Scientist: What surface of the target does the binder cover?

Colleague: A largely helical patch of a bacterial antibiotic biosynthesis monooxygenase, with an adjoining loop and strand, where acidic side chains and some lysines surround nonpolar ones. Every structure and binding outcome here is computed rather than measured.

Scientist: The target's sequence is: MNVKIEIMKKYGLLATVKAKPGKESDVASFLKDAVELAKKEEKTITWYSFQIDENSFGIFDTFENEDGREAHLNGAIAEKLMANADTLLVEKPEIKKIDILASKE

The starting design, an 83-residue minibinder, is: NNNYTPEDQAEIRRLERLIKQVLDALGEVTQIKFAGQWERNKARGVDERVARAGERAVRRAKRIIRRLRRILRRLQRELRKYQ

Predicted complex (target, then binder):
Amino acid sequence: MNVKIEIMKKYGLLATVKAKPGKESDVASFLKDAVELAKKEEKTITWYSFQIDENSFGIFDTFENEDGREAHLNGAIAEKLMANADTLLVEKPEIKKIDILASKE
Amino acid sequence: NNNYTPEDQAEIRRLERLIKQVLDALGEVTQIKFAGQWERNKARGVDERVARAGERAVRRAKRIIRRLRRILRRLQRELRKYQ
């Protein structure tokens, strides 16, 4: 008999970035490749990277608890993003903590 | 069953409050680290005094983060005694 485990997503992070002119493809590639690092993060429940318009992109991710959010915020993805931010982005990333009010799977 | 004495309930609430405070502080110091990384990298090769100041801020923030994480782990271990 299989046991189904449902993980509550109560906490999120929303990061938004704006690519420098001519760096849009590089930012997109970075965000696409970062999913492999996100898959290794046991405490990150869902992870989305996305494009808003020509030069605006973001990451939205969810966690069961604040521990997981802290671990992600201080993890490899954030470190790699910040290491390359000055060459890829017009301004530093904006990162906001999200309290998830409701969700539907 | 989680039937706790009033004394245990008070200690659980105290630990939960402290854990929340530490997590909030971790968030704030992490943003300081990010700002330092941005300033360091932006100034590198342009104004080395600013770049070095940014690097010092990053290193200080990392030290504080490590200390806060040790405190967090200790508090979480104490709270687990009630679970």
């Amino acid at each position: 008999m299989n046991v189904k485990i449902e993980i509550m997503k109560k906490y999120g992070l929303l990061a938004t970035v704006k690519a420098k002119p001519g760096k849009e493809s590089d930012v997109a590639s970075f965000l696409k490749d970062a999913v492999e690092l996100a898959k290794k993060e046991e405490k990150t429940i869902t992870w989305y990277s996305f494009q808003i318009d020509e030069n605006s992109f973001g990451i939205f991710d969810t966690f069961e608890n604040e521990d997981g959010r802290e671990a992600h915020l201080n993890g490899a993805i954030a470190e790699k993003l910040m290491a390359n931010a000055d060459t890829l982005l017009v301004e530093k990333p904006e990162i906001k903590k999200i309290d998830i009010l409701a969700s539907k799977e | 069953n989680n039937n706790y004495t009033p004394e245990d309930q008070a200690e659980i609430r105290r630990l939960e409050r402290l854990i929340k405070q530490v997590l909030d502080a971790l968030g704030e110091v992490t943003q300081i680290k990010f700002a330092g990384q941005w300033e360091r990298n932006k100034a590198r090769g342009v104004d080395e005094r600013v770049a070095r100041a940014g690097e010092r801020a990053v290193r200080r923030a990392k030290r504080i983060i490590r200390r806060l994480r040790r405190i967090l782990r200790r508090l979480q271990r104490e709270l687990r005694k009630y679970q």

What does Lys20Glu+Trp38Tyr do in the binder's first helix?

Colleague: Lys20 forms a salt bridge with target Glu66, and Trp38 lies against target Ala85, Asp86, Glu91 and Lys92. The mutant severely underperforms in silico, with no reliable placement on the target. Charge repulsion and a smaller ring could each contribute.

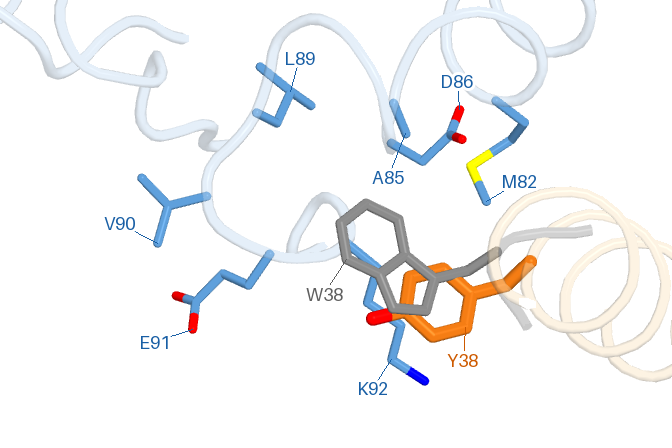
Trp38Tyr, with the old side chain gray, the new one orange and target residues blue, including Ala85, Asp86, Glu91 and Lys92. Each close-up shows one of several predicted models, with close polar atoms joined by dashes; the description keeps to bonds found in a majority of the models.

Scientist: And Arg69Tyr+Gln76Arg, in the second helix?

Colleague: Arg69 pairs with target Glu70, and Gln76 hydrogen-bonds to target Asp67. The modelled interface deteriorates. Arg76 gains a salt bridge to Asp67, but Tyr69 only grazes the target, and binder Gln31 loses its hydrogen bond to target Ile95. The new charge pair may not repay those losses.

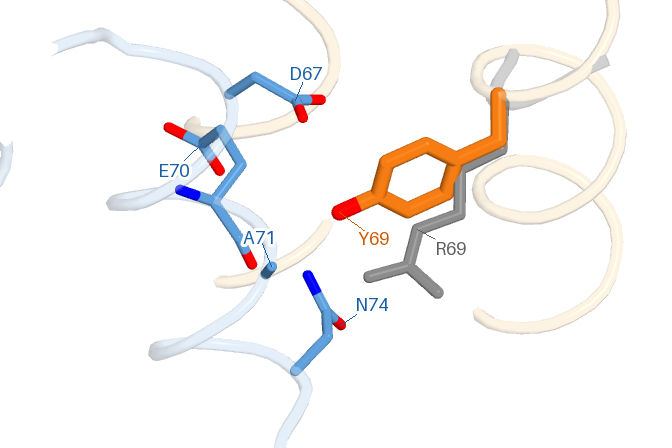
Arg69Tyr with target Asp67, Glu70, Ala71 and Asn74.

Scientist: What about Asp24Gln+Trp38Gln?

Colleague: Asp24 sits near the like charge of target Glu66, while Trp38 spans the target's helix end and loop. The predicted effect is strongly negative, and no dependable binding arrangement emerges. Losing tryptophan's broad ring is the likelier cause, though neither change is isolated.

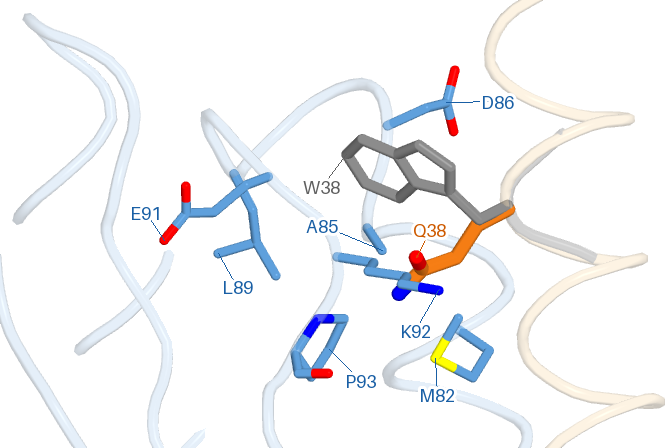
Trp38Gln, overlaid on the earlier design's pose, with target residues including Ala85, Asp86, Glu91 and Lys92.

Scientist: How does Asn41Tyr fare?

Colleague: Asn41 hydrogen-bonds to the backbone of target Met82 and touches target Asp86. The modelled interface deteriorates sharply, leaving the binder's position uncertain. A bulky ring probably cannot reproduce the short amide's backbone bond.

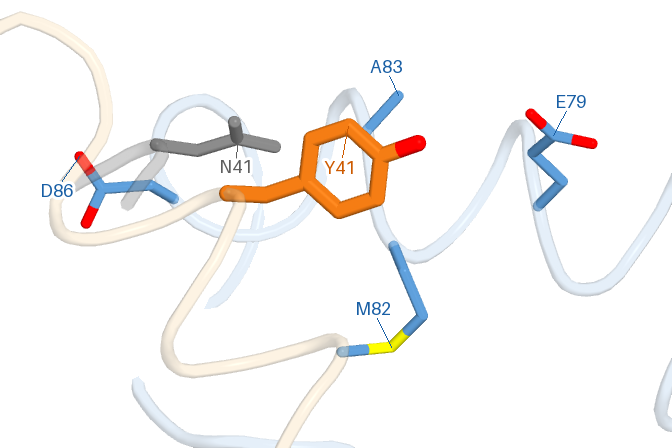
Asn41Tyr with target Glu79, Met82, Ala83 and Asp86.

Scientist: And Phe34Leu?

Colleague: Phe34 nestles among target Leu73, Ala78, Met82 and Ile95. This mutant underperforms in silico by a wide margin and yields no convincing complex. Leucine is also hydrophobic, so the patch seems to need the ring's size or shape.

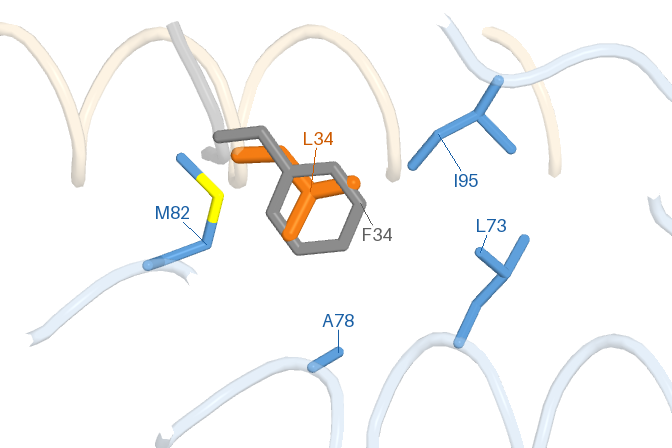
Phe34Leu with target Leu73, Ala78, Met82 and Ile95.

Scientist: What happens with Ala35Lys+Asn41His?

Colleague: Ala35 just brushes target Lys92, and Asn41 has its bond to the target's Met82 backbone. The predicted effect is negative. Lys35 finds no lasting partner, and His41 bonds to the backbone of target Asp86 instead. The binder's second helix gains contacts, while its Lys20 and Thr30 lose some. The binder may be shifting, through either change.

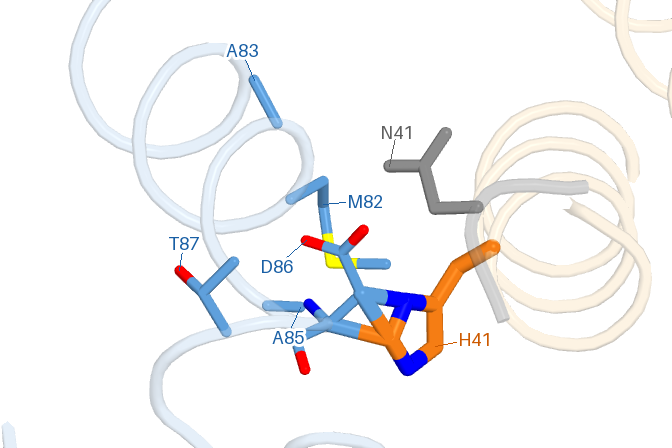
Asn41His with target residues including Met82 and Asp86.

Scientist: What about Gly27Thr+Gln31Phe?

Colleague: Gly27 hardly reaches target Lys97, and Gln31 hydrogen-bonds to the backbone of target Ile95. The mutant outperforms the starting design in silico and becomes the current lead. Thr27 meets target Leu73 and Lys97, Phe31 covers Leu73 and Ile95, and binder Asp24 gains a salt bridge to Lys97. Burying more nonpolar surface plausibly outweighs the lost hydrogen bond.

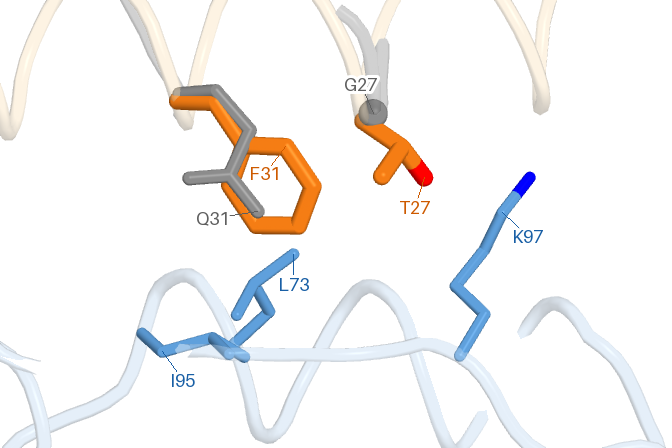
Gly27Thr+Gln31Phe with target Leu73, Ile95 and Lys97.

Scientist: On that background, what does Lys20His+Asp24Ala do?

Colleague: Lys20 pairs with target Glu66, while Asp24 lies near that acid and pairs with target Lys97. The predicted effect is neutral, so the current lead stays. His20 hydrogen-bonds to Glu66, and Ala24 has no persistent contact. Relief from repulsion may offset the lost salt bridges.

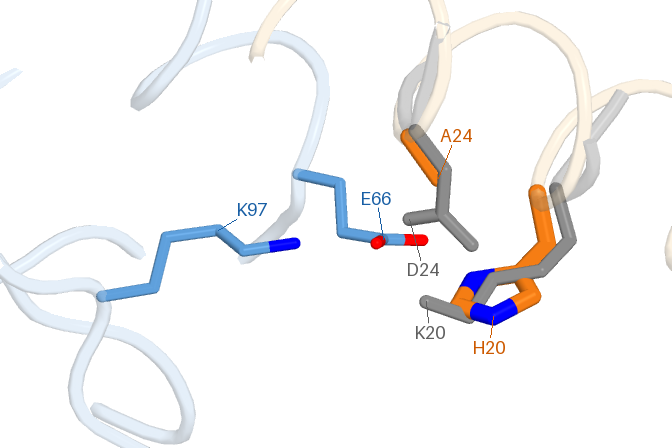
Lys20His+Asp24Ala with target Glu66 and Lys97.

Scientist: And Ala35Asp?

Colleague: Ala35 has only its glancing contact with target Lys92. The mutant ties the current lead in silico and is not kept. Asp35 forms a salt bridge with Lys92, while binder Thr27 leaves target Leu73. Such a pair may add little because water already stabilizes both charges.

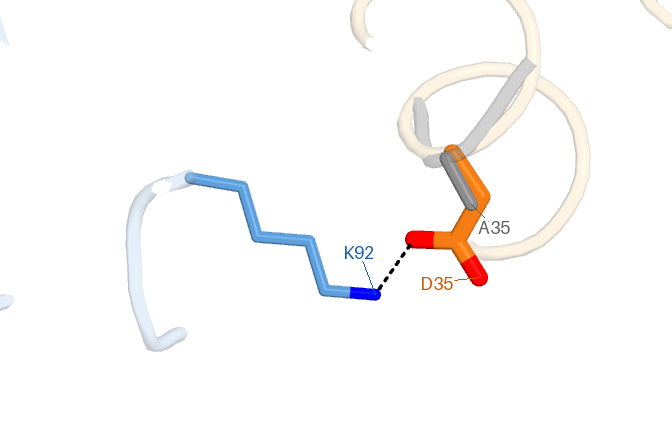
Ala35Asp with target Lys92.

Scientist: How about Leu26Ile?

Colleague: Leu26 rests against target Glu70. The modelled interface holds steady, and leucine stays. Ile26 makes the same contact, suggesting that either branching pattern fits.

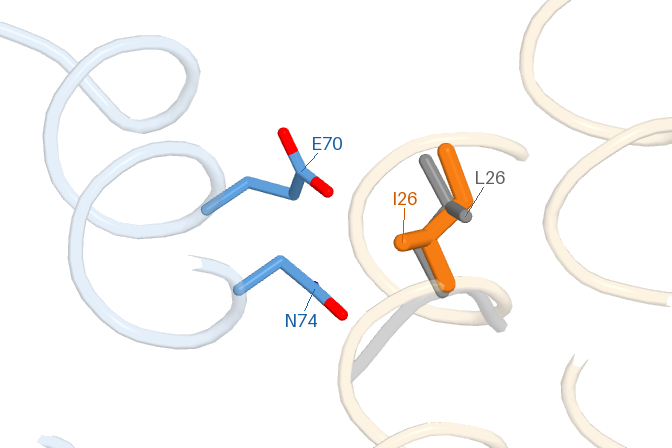
Leu26Ile with target Glu70 and Asn74.

Scientist: What does Leu23Lys do?

Colleague: Leu23 lies across target Glu66 and Glu70. The mutant underperforms the current lead in silico. Lys23 touches only Glu66, without a salt bridge. Binder Lys20 loses its own bridge, and binder Thr27 and Thr30 part from target Leu73. Despite the nearby acids, covering surface seems more useful here than positive charge.

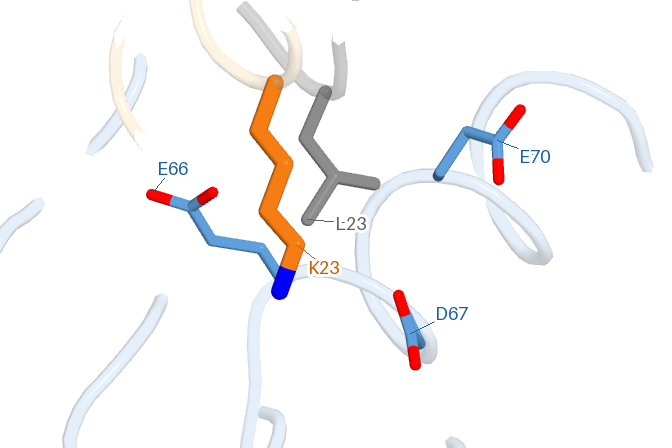
Leu23Lys with target Glu66, Asp67 and Glu70.

Scientist: And Glu16Gln?

Colleague: Glu16, earlier in the first helix, has no consistent contact with the target. The predicted effect is negligible, and the change is dropped. Gln16 has none either, so it is probably too distant to matter.

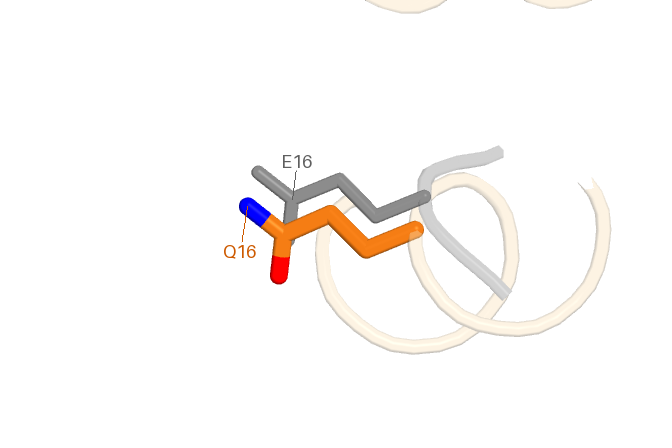
Glu16Gln, with no target residue near enough to draw.

Scientist: What about Leu72Arg?

Colleague: Leu72, in the second helix, skims target Asp67. In silico the mutant is level with the current lead, which stands. Arg72 forms a salt bridge with target Glu70, while binder Thr27 loses target Leu73. Glu70 already pairs with binder Arg69, so another partner may be redundant.

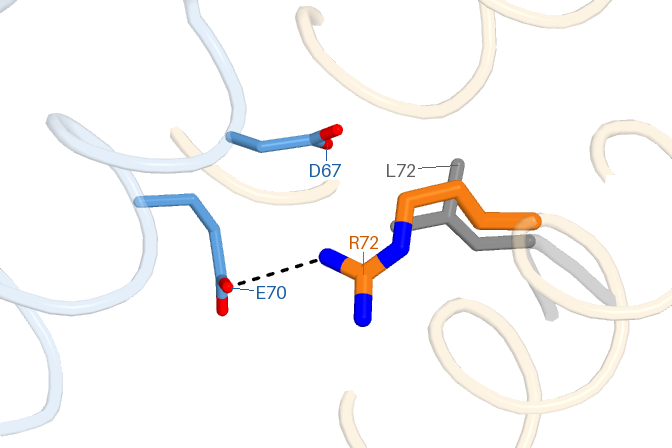
Leu72Arg with target Asp67 and Glu70.

Scientist: How does Leu23Phe fare?

Colleague: Leu23, again, contacts target Glu66 and Glu70. The modelled interface improves, making this the current lead. Phe23 keeps both contacts and also reaches target Asp67. Its broader face apparently more than compensates for binder Lys20 losing its salt bridge and Thr27 leaving target Leu73.

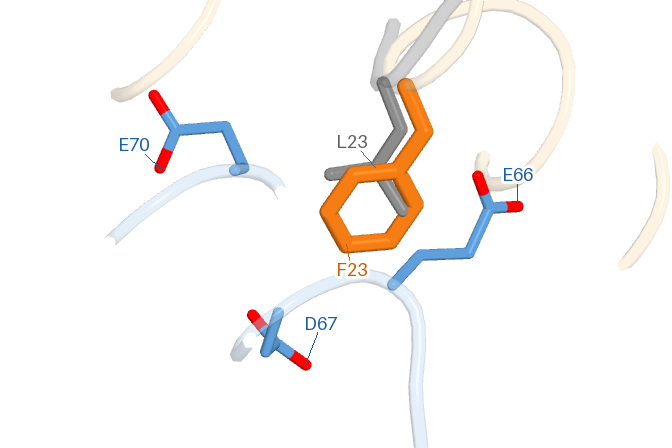
Leu23Phe with target Glu66, Asp67 and Glu70.

Scientist: And Gln37Tyr+Trp38Asn?

Colleague: Gln37 hydrogen-bonds to target Glu79 and touches target Met82, while Trp38 covers target Ala85, Asp86, Glu91 and Lys92. The predicted effect is heavily negative. Tyr37 preserves its predecessor's contacts and adds target Ala83, but Asn38 retains only Lys92. Polar contacts rearrange elsewhere, and binder Phe31 loses target Leu73. Suspicion again falls on removing tryptophan, although that change never occurs alone.

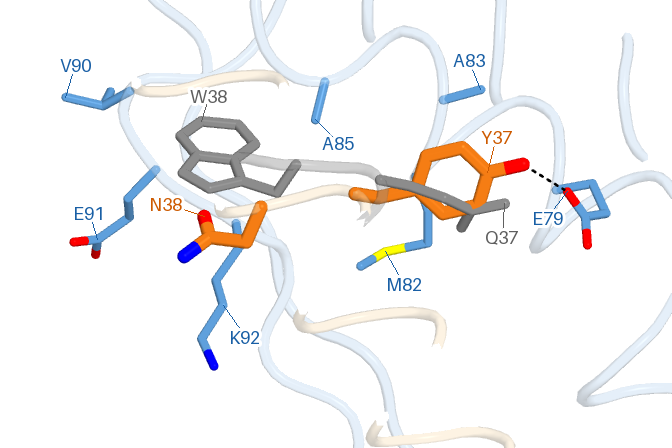
Gln37Tyr+Trp38Asn with target residues including Glu79, Met82, Ala85 and Lys92.

Scientist: What happens with the reversal Thr27Gly?

Colleague: Thr27 now leans on target Lys97. The modelled interface is about as good as before, and threonine stays. Gly27 scarcely reaches Lys97, binder Asp24 loses its bridge to it, and binder Thr30 leaves target Leu73, but the backbone of binder Phe23 gains a hydrogen bond to Lys97. This suggests Gln31Phe supplies most of the earlier gain, though the background now differs.

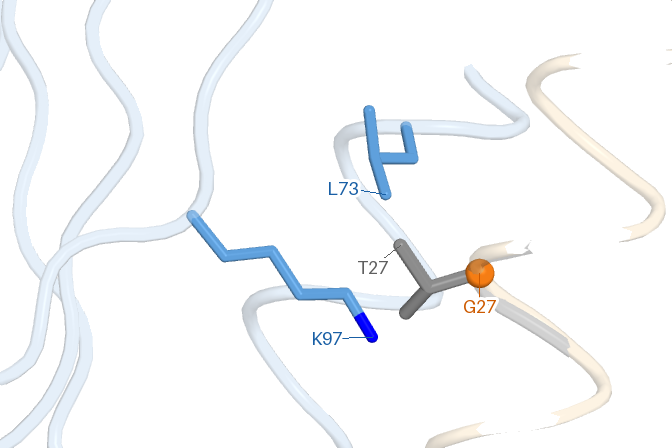
Thr27Gly with target Leu73 and Lys97.

Scientist: Which design is best overall?

Colleague: Leu23Phe+Gly27Thr+Gln31Phe, which far outperforms the start in silico and has a confidently predicted interface. Its sequence is: NNNYTPEDQAEIRRLERLIKQVFDALTEVTFIKFAGQWERNKARGVDERVARAGERAVRRAKRIIRRLRRILRRLQRELRKYQ

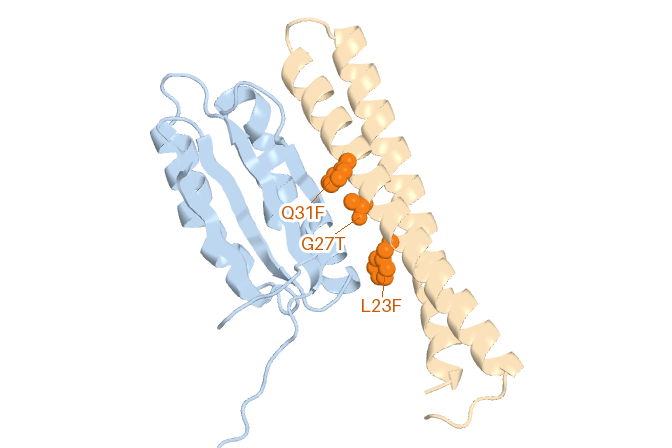
The whole final complex, with the target pale blue, the binder pale orange and the side chains of Leu23Phe+Gly27Thr+Gln31Phe as orange spheres.

Scientist: So what does this target want from a binder?

Colleague: The predictions favor aromatic side chains along the binder's first helix: Phe31 and Phe34 over the nonpolar patch around target Leu73 and Ile95, Phe23 across target Glu66, Asp67 and Glu70, and probably Trp38 against the helix end and loop. They also favor a short amide at binder position 41, bonded to the target's backbone. Binder Thr30, Lys33, Gln37, Arg69 and Gln76 supply polar contacts whose individual worth is untested, while positions 16, 20, 24, 26, 27, 35 and 72 tolerate some variation.

Extra salt bridges bring no clear predicted benefit. The predictions argue against shrinking Phe34 or Trp38, putting a ring at position 41, or placing lysine at position 23 just because the target is acidic there.